# Shaping a minibinder for an ASPIC/UnbV domain-containing protein

The target is an ASPIC/UnbV domain-containing protein from Deinococci.

Target sequence: MKPQVYRWLSVGQSYRYGPKLGKGDDARRGTTCTVLTVPRAGSKPANVLVQWPDGHTAVVPSGVLRAP

Starting minibinder: SEEEEAELRRLKAEIRALLRALRGSLSARVRRKLDRVARRATSVEDARYVVQMAQAFERVMQGDPSVTFVGGSPEDNLDDDLDIVLASIAAEQ

Predicted starting complex, target first:
Amino acid sequence: MKPQVYRWLSVGQSYRYGPKLGKGDDARRGTTCTVLTVPRAGSKPANVLVQWPDGHTAVVPSGVLRAP
Amino acid sequence: SEEEEAELRRLKAEIRALLRALRGSLSARVRRKLDRVARRATSVEDARYVVQMAQAFERVMQGDPSVTFVGGSPEDNLDDDLDIVLASIAAEQ
Repeated sequence: MKPQVYRWLSVGQSYRYGPKLGKGDDARRGTTCTVLTVPRAGSKPANVLVQWPDGHTAVVPSGVLRAP
Repeated sequence: SEEEEAELRRLKAEIRALLRALRGSLSARVRRKLDRVARRATSVEDARYVVQMAQAFERVMQGDPSVTFVGGSPEDNLDDDLDIVLASIAAEQ
């Protein structure tokens, strides 16, 4: 099974959740989440689906996900 | 391949099932976009993305606190996500 990739994001990999303060979920800023779903490669900037280790799932803009 | 075509058919059937389940939760505009994806998608990646985002929307509408849409209303977010997919589909035509 090959991983699906969109921009710098690979499905199944973990990233640091880093929106600006007040622009997302402030309680989770700086924490690591896993990318579950991305649009096809080459799509315009879009939302992606992520999950934290506690099972919480969120639809977030792809641009708030940073290298760990 | 035949495997990809079968998976695409399964995903389109799932989109139609979600459309039925979400009829009371979605505007007519967003429902028409979901229907258009079900009719016109030709790639598994596009159909899968739509299924996953619509399932997340369904869980939020059912009151599941373990799922959130960050940065706006769930319906506006889904509407935007569908526009991105439909633009990708149109570029293939």

Every structure and outcome here is a computational prediction, untested by experiment.

## The helices facing target residues 37 to 47

The first variant, p.Tyr49Arg + p.Asp81Lys, is computed to be highly unfavorable against the starting design, our initial baseline. In that design, binder Tyr49 on helix 3 lies against target Thr37, Val38 and Pro39 and hydrogen-bonds to the backbone of target Asn47. Binder Asp81 on helix 4 also hydrogen-bonds to Asn47. With long, positive side chains at both positions, the model cannot place the binder reliably. Either mutation could be responsible, and neither is kept.

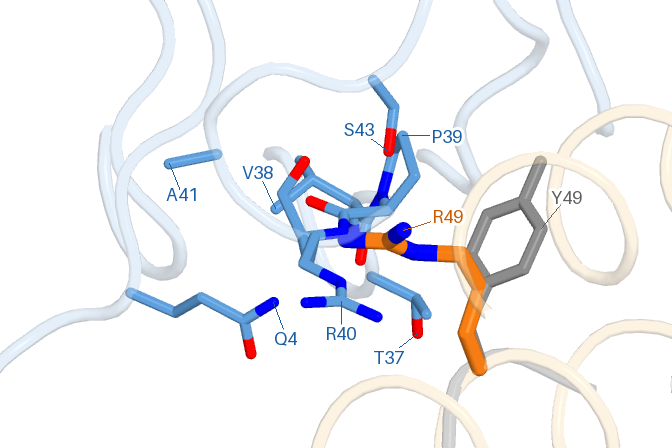
The p.Tyr49Arg mutation overlaid on the baseline pose, with the old side chain gray, the new one orange and target residues, including Thr37 to Arg40, blue. Throughout, dashed lines are the polar contacts of just the one model drawn; the text counts only contacts that most of the models share.

Predicted binding is also much weaker with p.Gln52Asn + p.Asp81Tyr. Binder Gln52 originally rests on target Thr37, and asparagine shortens its reach, while tyrosine puts a bulky ring where Asp81 bonded to target Asn47. Again, no dependable complex emerges. Both discarded variants replace Asp81, which suggests that it matters without isolating its role.

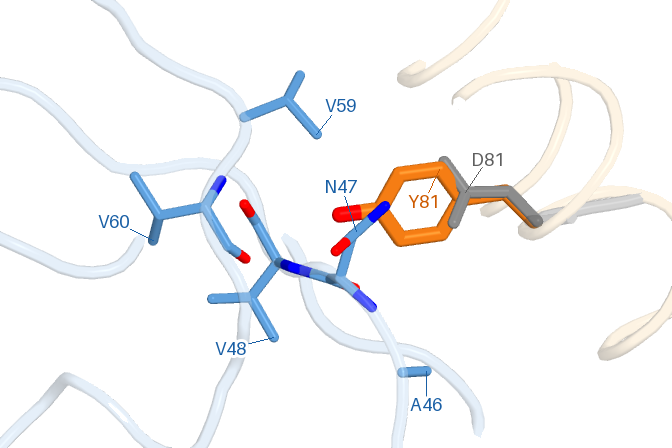
The p.Asp81Tyr mutation overlaid on the baseline pose, near target Ala46, Asn47 and Val59.

## Helix 3 and the paired strand

With p.Tyr49Phe + p.Thr68Asp + p.Asn77Ala, computed binding is about the same, and the baseline stays. Binder Phe49 still covers target Thr37 to Pro39 but lacks the hydroxyl that bonded to target Asn47, and binder Ala77 also gives up a hydrogen bond to that residue. On the binder's strand, Asp68 loses threonine's contacts with target His56 and sits near the like charge of target Asp25, which binder Val70 now touches. Its backbone still pairs with target Thr57 and Val59, which may explain the tolerance.

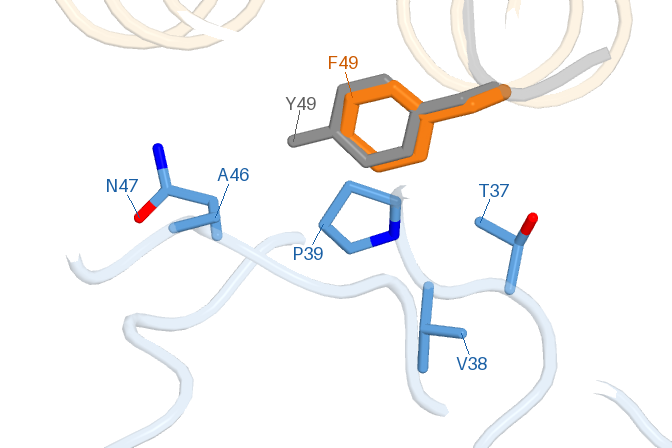
The p.Tyr49Phe mutation beside target Thr37, Val38, Pro39 and Asn47.

The pair p.Tyr49Phe + p.Val70Ile is predicted to diminish binding and is dropped. Phe49 again loses its bond to target Asn47. Binder Ile70 preserves valine's contacts with target Gly24, Val59 and Val60 and adds one with Ala58. Since the previous variant tolerates Phe49, the larger residue at 70 is a suspect, although the contacts show no clear fault.

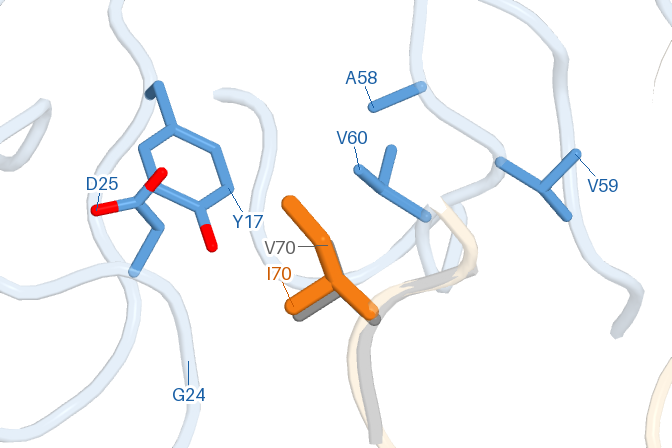
The p.Val70Ile mutation among target Gly24, Ala58, Val59 and Val60.

Computed binding goes down sharply with p.Arg59Val + p.Phe69Met, so the baseline holds. Beforehand, binder Arg59 only grazes target Thr57, while binder Phe69 leans on target Val59. The variant has no trustworthy bound arrangement to inspect. Valine may suit helix 3 poorly, or methionine may fit badly in the strand, but the cause is unresolved.

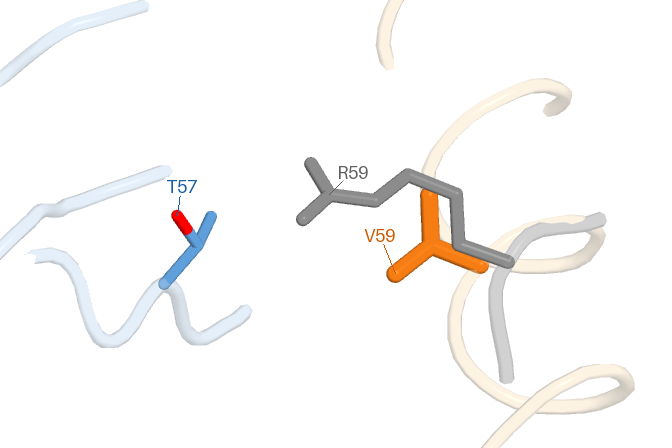
The p.Arg59Val mutation overlaid on the baseline pose, next to target Thr57.

The variant p.Tyr49His + p.Thr68Ala + p.Glu92Asp is far less likely to bind, by the model, and is set aside. Histidine offers target Thr37 to Pro39 a smaller, more polar ring. Alanine lacks threonine's hydroxyl for bonding to target His56, and aspartate shortens the side chain that formed a salt bridge with target Arg40. Any of these could contribute, but the binder's placement is too uncertain to tell.

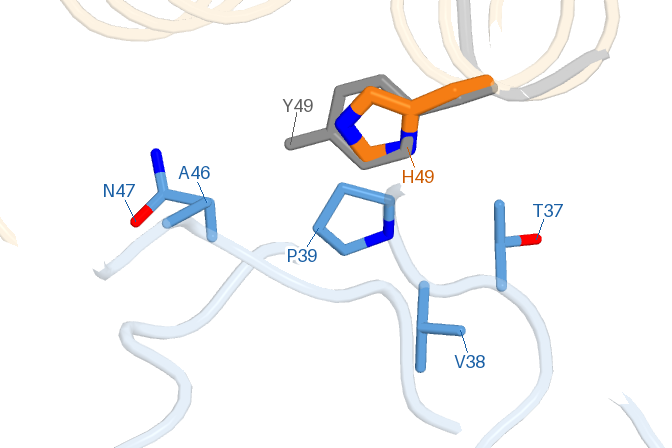
The p.Tyr49His mutation overlaid on the baseline pose, with target Thr37 to Pro39, Ala46 and Asn47.

## Around target Gln4 and Arg40

On its own, p.Arg48His is predicted to boost binding, and it becomes the baseline. This helix 3 position sits at the fringe of the interface, where arginine brushes target Gln4 and histidine brushes target Thr37. Such faint contacts do not explain the gain.

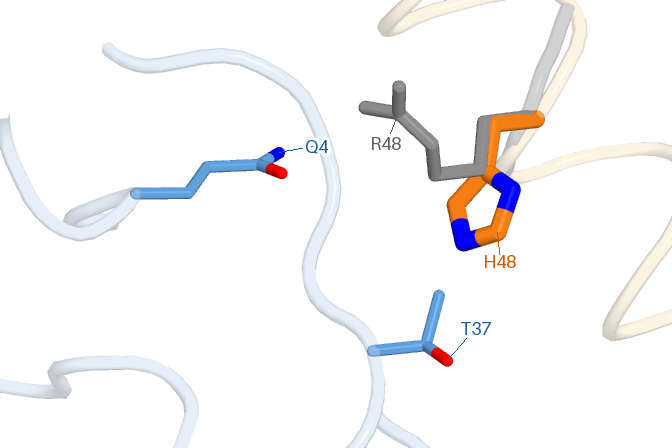
The p.Arg48His mutation with target Gln4 and Thr37.

Computed binding goes up again with p.Glu45Gln + p.Ile84Val, and both mutations are carried forward. Binder Glu45 simply rested against target Arg40. Gln45 also touches target Gln4 and Pro39 and hydrogen-bonds to the target backbone at Val5, Val38 and Pro39. A plausible reason is that an amide can donate hydrogen bonds to backbone carbonyls, which a charged carboxylate cannot.

On helix 4, Val84 retains contact with target Ala46 and adds Pro39, so the credit may be shared. Target Arg40 gains hydrogen bonds with binder Ser43 and Asp46, while binder Met53, Asp81 and Glu92 lose some packing.

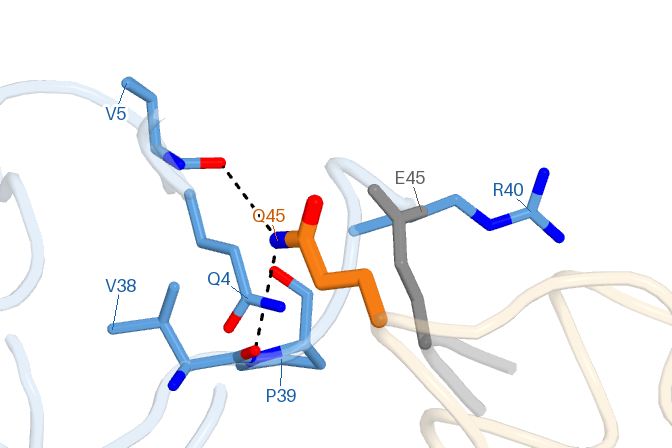
The p.Glu45Gln mutation among target Gln4, Val5, Val38, Pro39 and Arg40.

The single mutation p.Asp46Leu makes predicted binding much weaker and is rejected. Binder Asp46, on helix 3, forms a salt bridge with target Arg40 and a hydrogen bond to its backbone. Leucine lies against target Pro39 and Arg40 but can make neither polar interaction. Binder Val84 also slips off Pro39, and extra contact between binder Asp81 and target Asn47 does not compensate. This site apparently needs polar complementarity as well as packing.

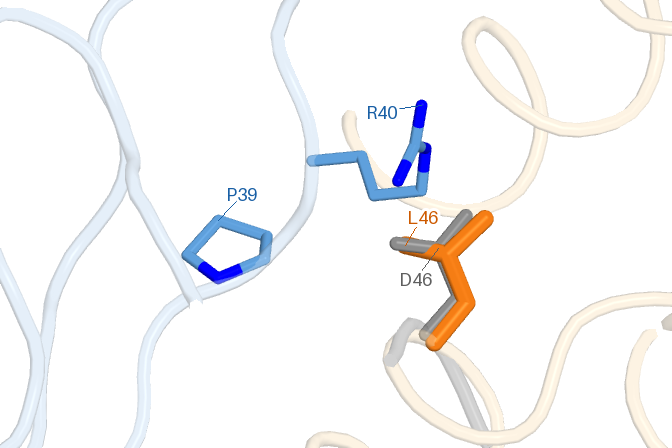
The p.Asp46Leu mutation against target Pro39 and Arg40.

## Helices 3 and 4 along the target loop

Next, p.Asn77Ile + p.Ser88Thr is computed to be favorable and joins the baseline. Both positions are on helix 4. Ile77 trades a hydrogen bond to target Asn47 for glancing contact with Asn47 and Val59. Thr88, like the serine in the preceding baseline, only skims target Arg40, Ala41 and Gly42. Binder Met53 and Val84 even lose some packing, so the contacts leave this improvement unexplained.

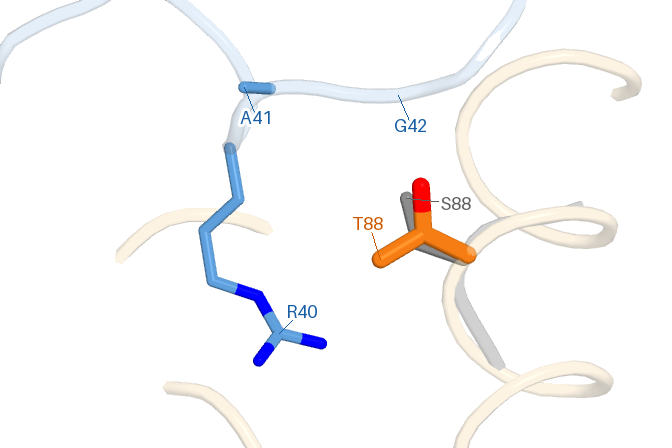
The p.Ser88Thr mutation near target Arg40, Ala41 and Gly42.

With p.His48Gln + p.Tyr49Met, computed binding goes down steeply, and neither is retained. Binder position 48 stays peripheral. Met49 still meets target Thr37, Val38 and Pro39 but loses the bond to Asn47, and new contacts from binder Thr88 to target Arg40 and Ala41 do not rescue the variant. Phenylalanine also lacks that bond and can be tolerated, so losing the broad, rigid ring is a likelier explanation, though Gln48 may contribute.

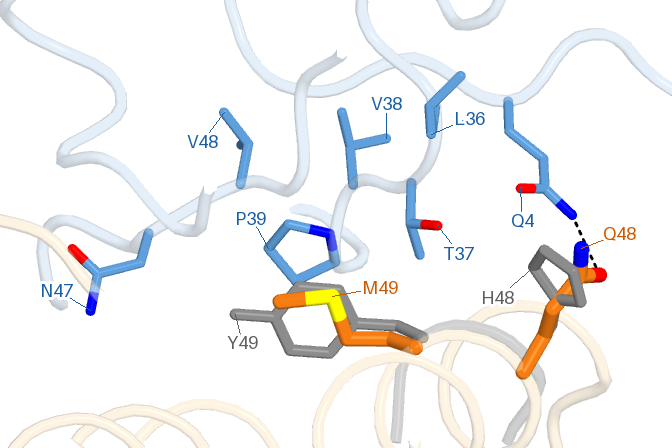
The p.His48Gln + p.Tyr49Met mutations with target Gln4, Leu36 to Pro39 and Asn47.

The reversion p.Thr88Ser leaves predicted binding essentially level, and the baseline keeps threonine. Either side chain makes only passing contact with the target loop around Arg40 and Ala41. Because threonine's extra methyl group seems to matter so little, the earlier gain probably comes from binder Ile77.

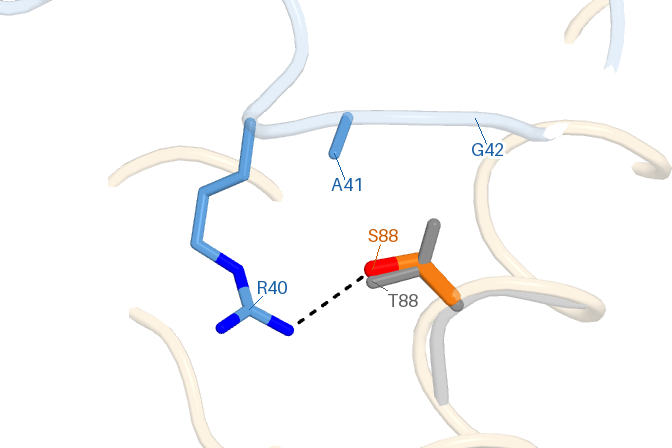
The p.Thr88Ser mutation beside target Arg40, Ala41 and Gly42.

Predicted binding is stronger with p.His48Arg + p.Gln52Leu + p.Thr88Asn, which becomes the baseline. The restored binder Arg48 now hydrogen-bonds to target Gln4 and the backbone of target Leu36. Binder Leu52 keeps glutamine's contact with target Thr37 and reaches target Leu49, a natural hydrophobic partner. Binder Asn88 bonds to the backbone of target Arg40, and binder Gln45, Met53 and Val84 gain packing.

No single mutation can claim the result. Histidine beat arginine at position 48 earlier, so arginine's value may depend on its neighbors, or the other mutations may offset a cost.

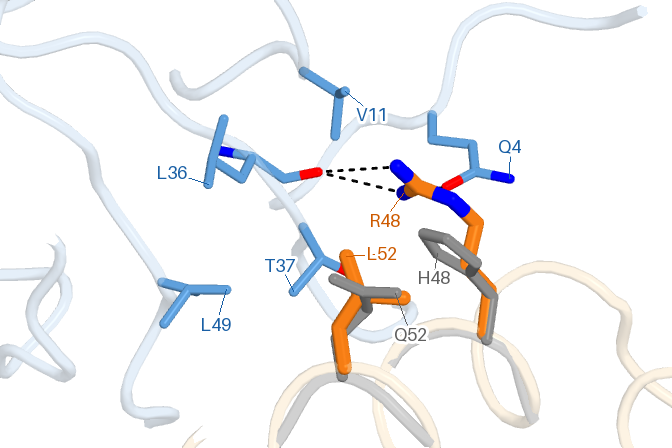
The p.His48Arg + p.Gln52Leu mutations with target Gln4, Leu36, Thr37 and Leu49.

## The strand and the surface near target Lys44

The combination p.Tyr49Phe + p.Phe69Pro is computed to be roughly neutral and is not adopted. Binder Phe49 preserves the ring's packing without the hydrogen bond to target Asn47. Binder Pro69 scarcely reaches target Val59, where phenylalanine sat, and binder Thr68 loses packing on target His56, while binder Val84 picks up target Lys44. In this setting, neither the hydroxyl at 49 nor the aromatic ring at 69 appears essential.

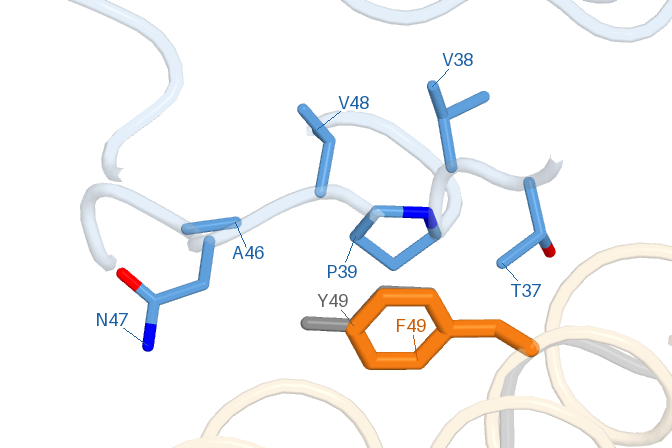
The p.Tyr49Phe mutation with target Thr37 to Pro39 and Ala46 to Val48.

Computed binding hardly moves with p.Asp83Arg + p.Ala87Trp, leaving the baseline in place. Both original helix 4 residues touch target Lys44. Trp87 continues to do so, but Arg83 finds no lasting partner, perhaps because it shares the lysine's positive charge. Binder Gln45 and Val84 shed some packing too. This edge seems to accept bulk without rewarding it.

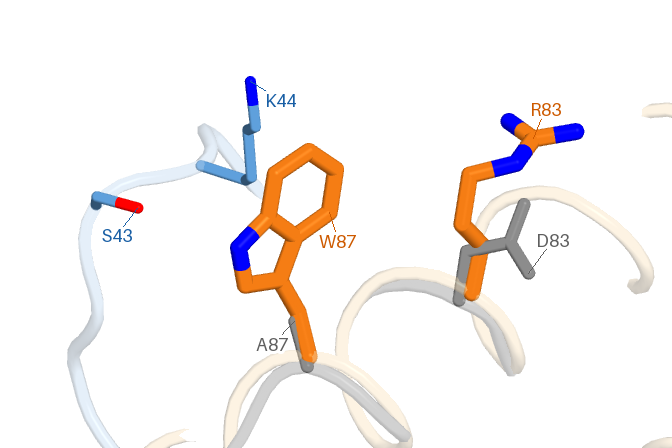
The p.Asp83Arg + p.Ala87Trp mutations near target Ser43 and Lys44.

By the model, p.Val67Ile is about as likely to bind as the baseline, so valine stays. On the binder's strand, Val67 hardly meets target His56 and Thr57, whereas the longer isoleucine settles against Thr57. As at position 70, added contact need not mean a better design.

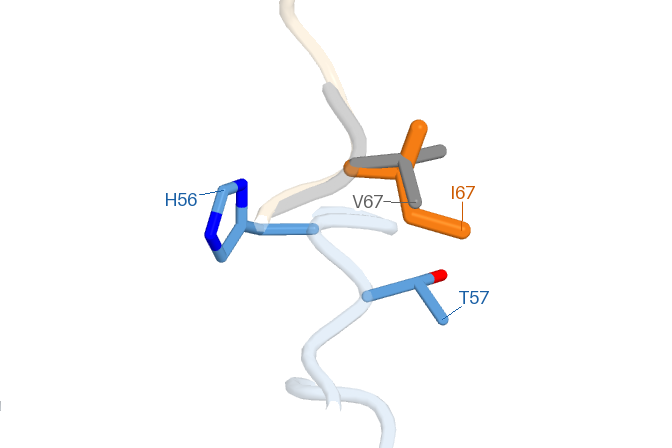
The p.Val67Ile mutation alongside target His56 and Thr57.

The variant p.Thr68Ser + p.Val84Asp + p.Ala87Glu is predicted to diminish binding greatly and is discarded. Binder Ser68 keeps the strand's hydrogen bonds but loses packing on target His56. Binder Asp84 gives up valine's close fit with target Pro39 and Ala46, and binder Glu87 turns a simple contact with target Lys44 into a salt bridge. Binder Ser43 lets go of target Arg40 and binder Gln45 loses its bond to target Val5, although binder Asn88 gains loop contacts. Placing a charge at 84, against a nonpolar patch, is a plausible cause, but it is not tested alone.

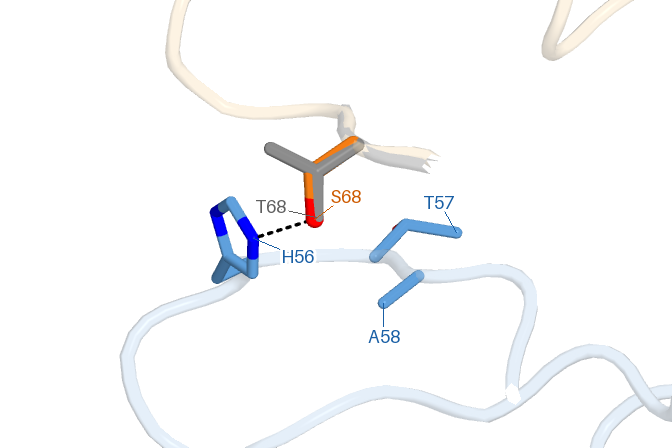
The p.Thr68Ser mutation with target His56, Thr57 and Ala58.

## The whole interface

The best design is the baseline established by p.His48Arg + p.Gln52Leu + p.Thr88Asn. Its modelled interface is confident, and its predicted binding is far stronger than the starting design's. With arginine back at 48, the net change is p.Glu45Gln + p.Gln52Leu + p.Asn77Ile + p.Ile84Val + p.Ser88Asn.

Final sequence: SEEEEAELRRLKAEIRALLRALRGSLSARVRRKLDRVARRATSVQDARYVVLMAQAFERVMQGDPSVTFVGGSPEDILDDDLDVVLANIAAEQ

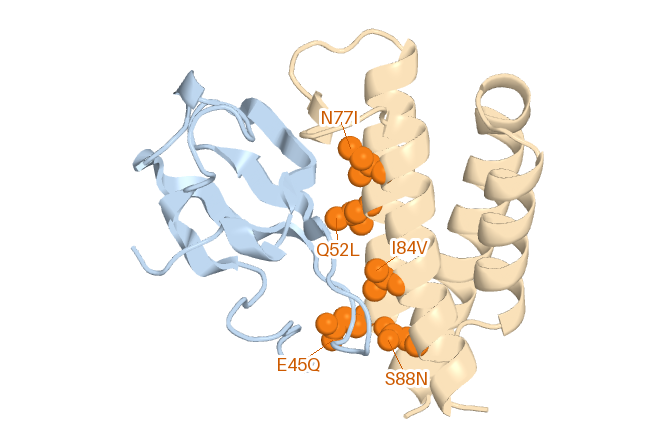
The final complex, with the target pale blue, the binder pale orange and side chains that differ from the start as orange spheres.

The predictions favor a binder that surrounds target Arg40 with polar partners. Binder Asp46 has the clearest support, engaging both the arginine's charge and its backbone, with binder Ser43, Asn88 and Glu92 alongside. The best design also uses glutamine at 45 to bond to the nearby target backbone, and keeps aspartate at 81 facing target Asn47.

Next to this polar network, they favor nonpolar packing: tyrosine at binder position 49 over target Thr37 to Pro39, with phenylalanine sometimes an adequate substitute. Binder Leu52, Ile77 and Val84 all belong to favorable combinations. The binder's strand pairs with target Thr57 and Val59 through the backbone at positions 66, 68 and 70, and it tolerates several side-chain changes.

The predictions argue most directly against a hydrophobic replacement for binder Asp46. On the less certain evidence of combined mutations, they also discourage arginine, histidine or methionine at 49, lysine or tyrosine at 81, and a negative charge at 84.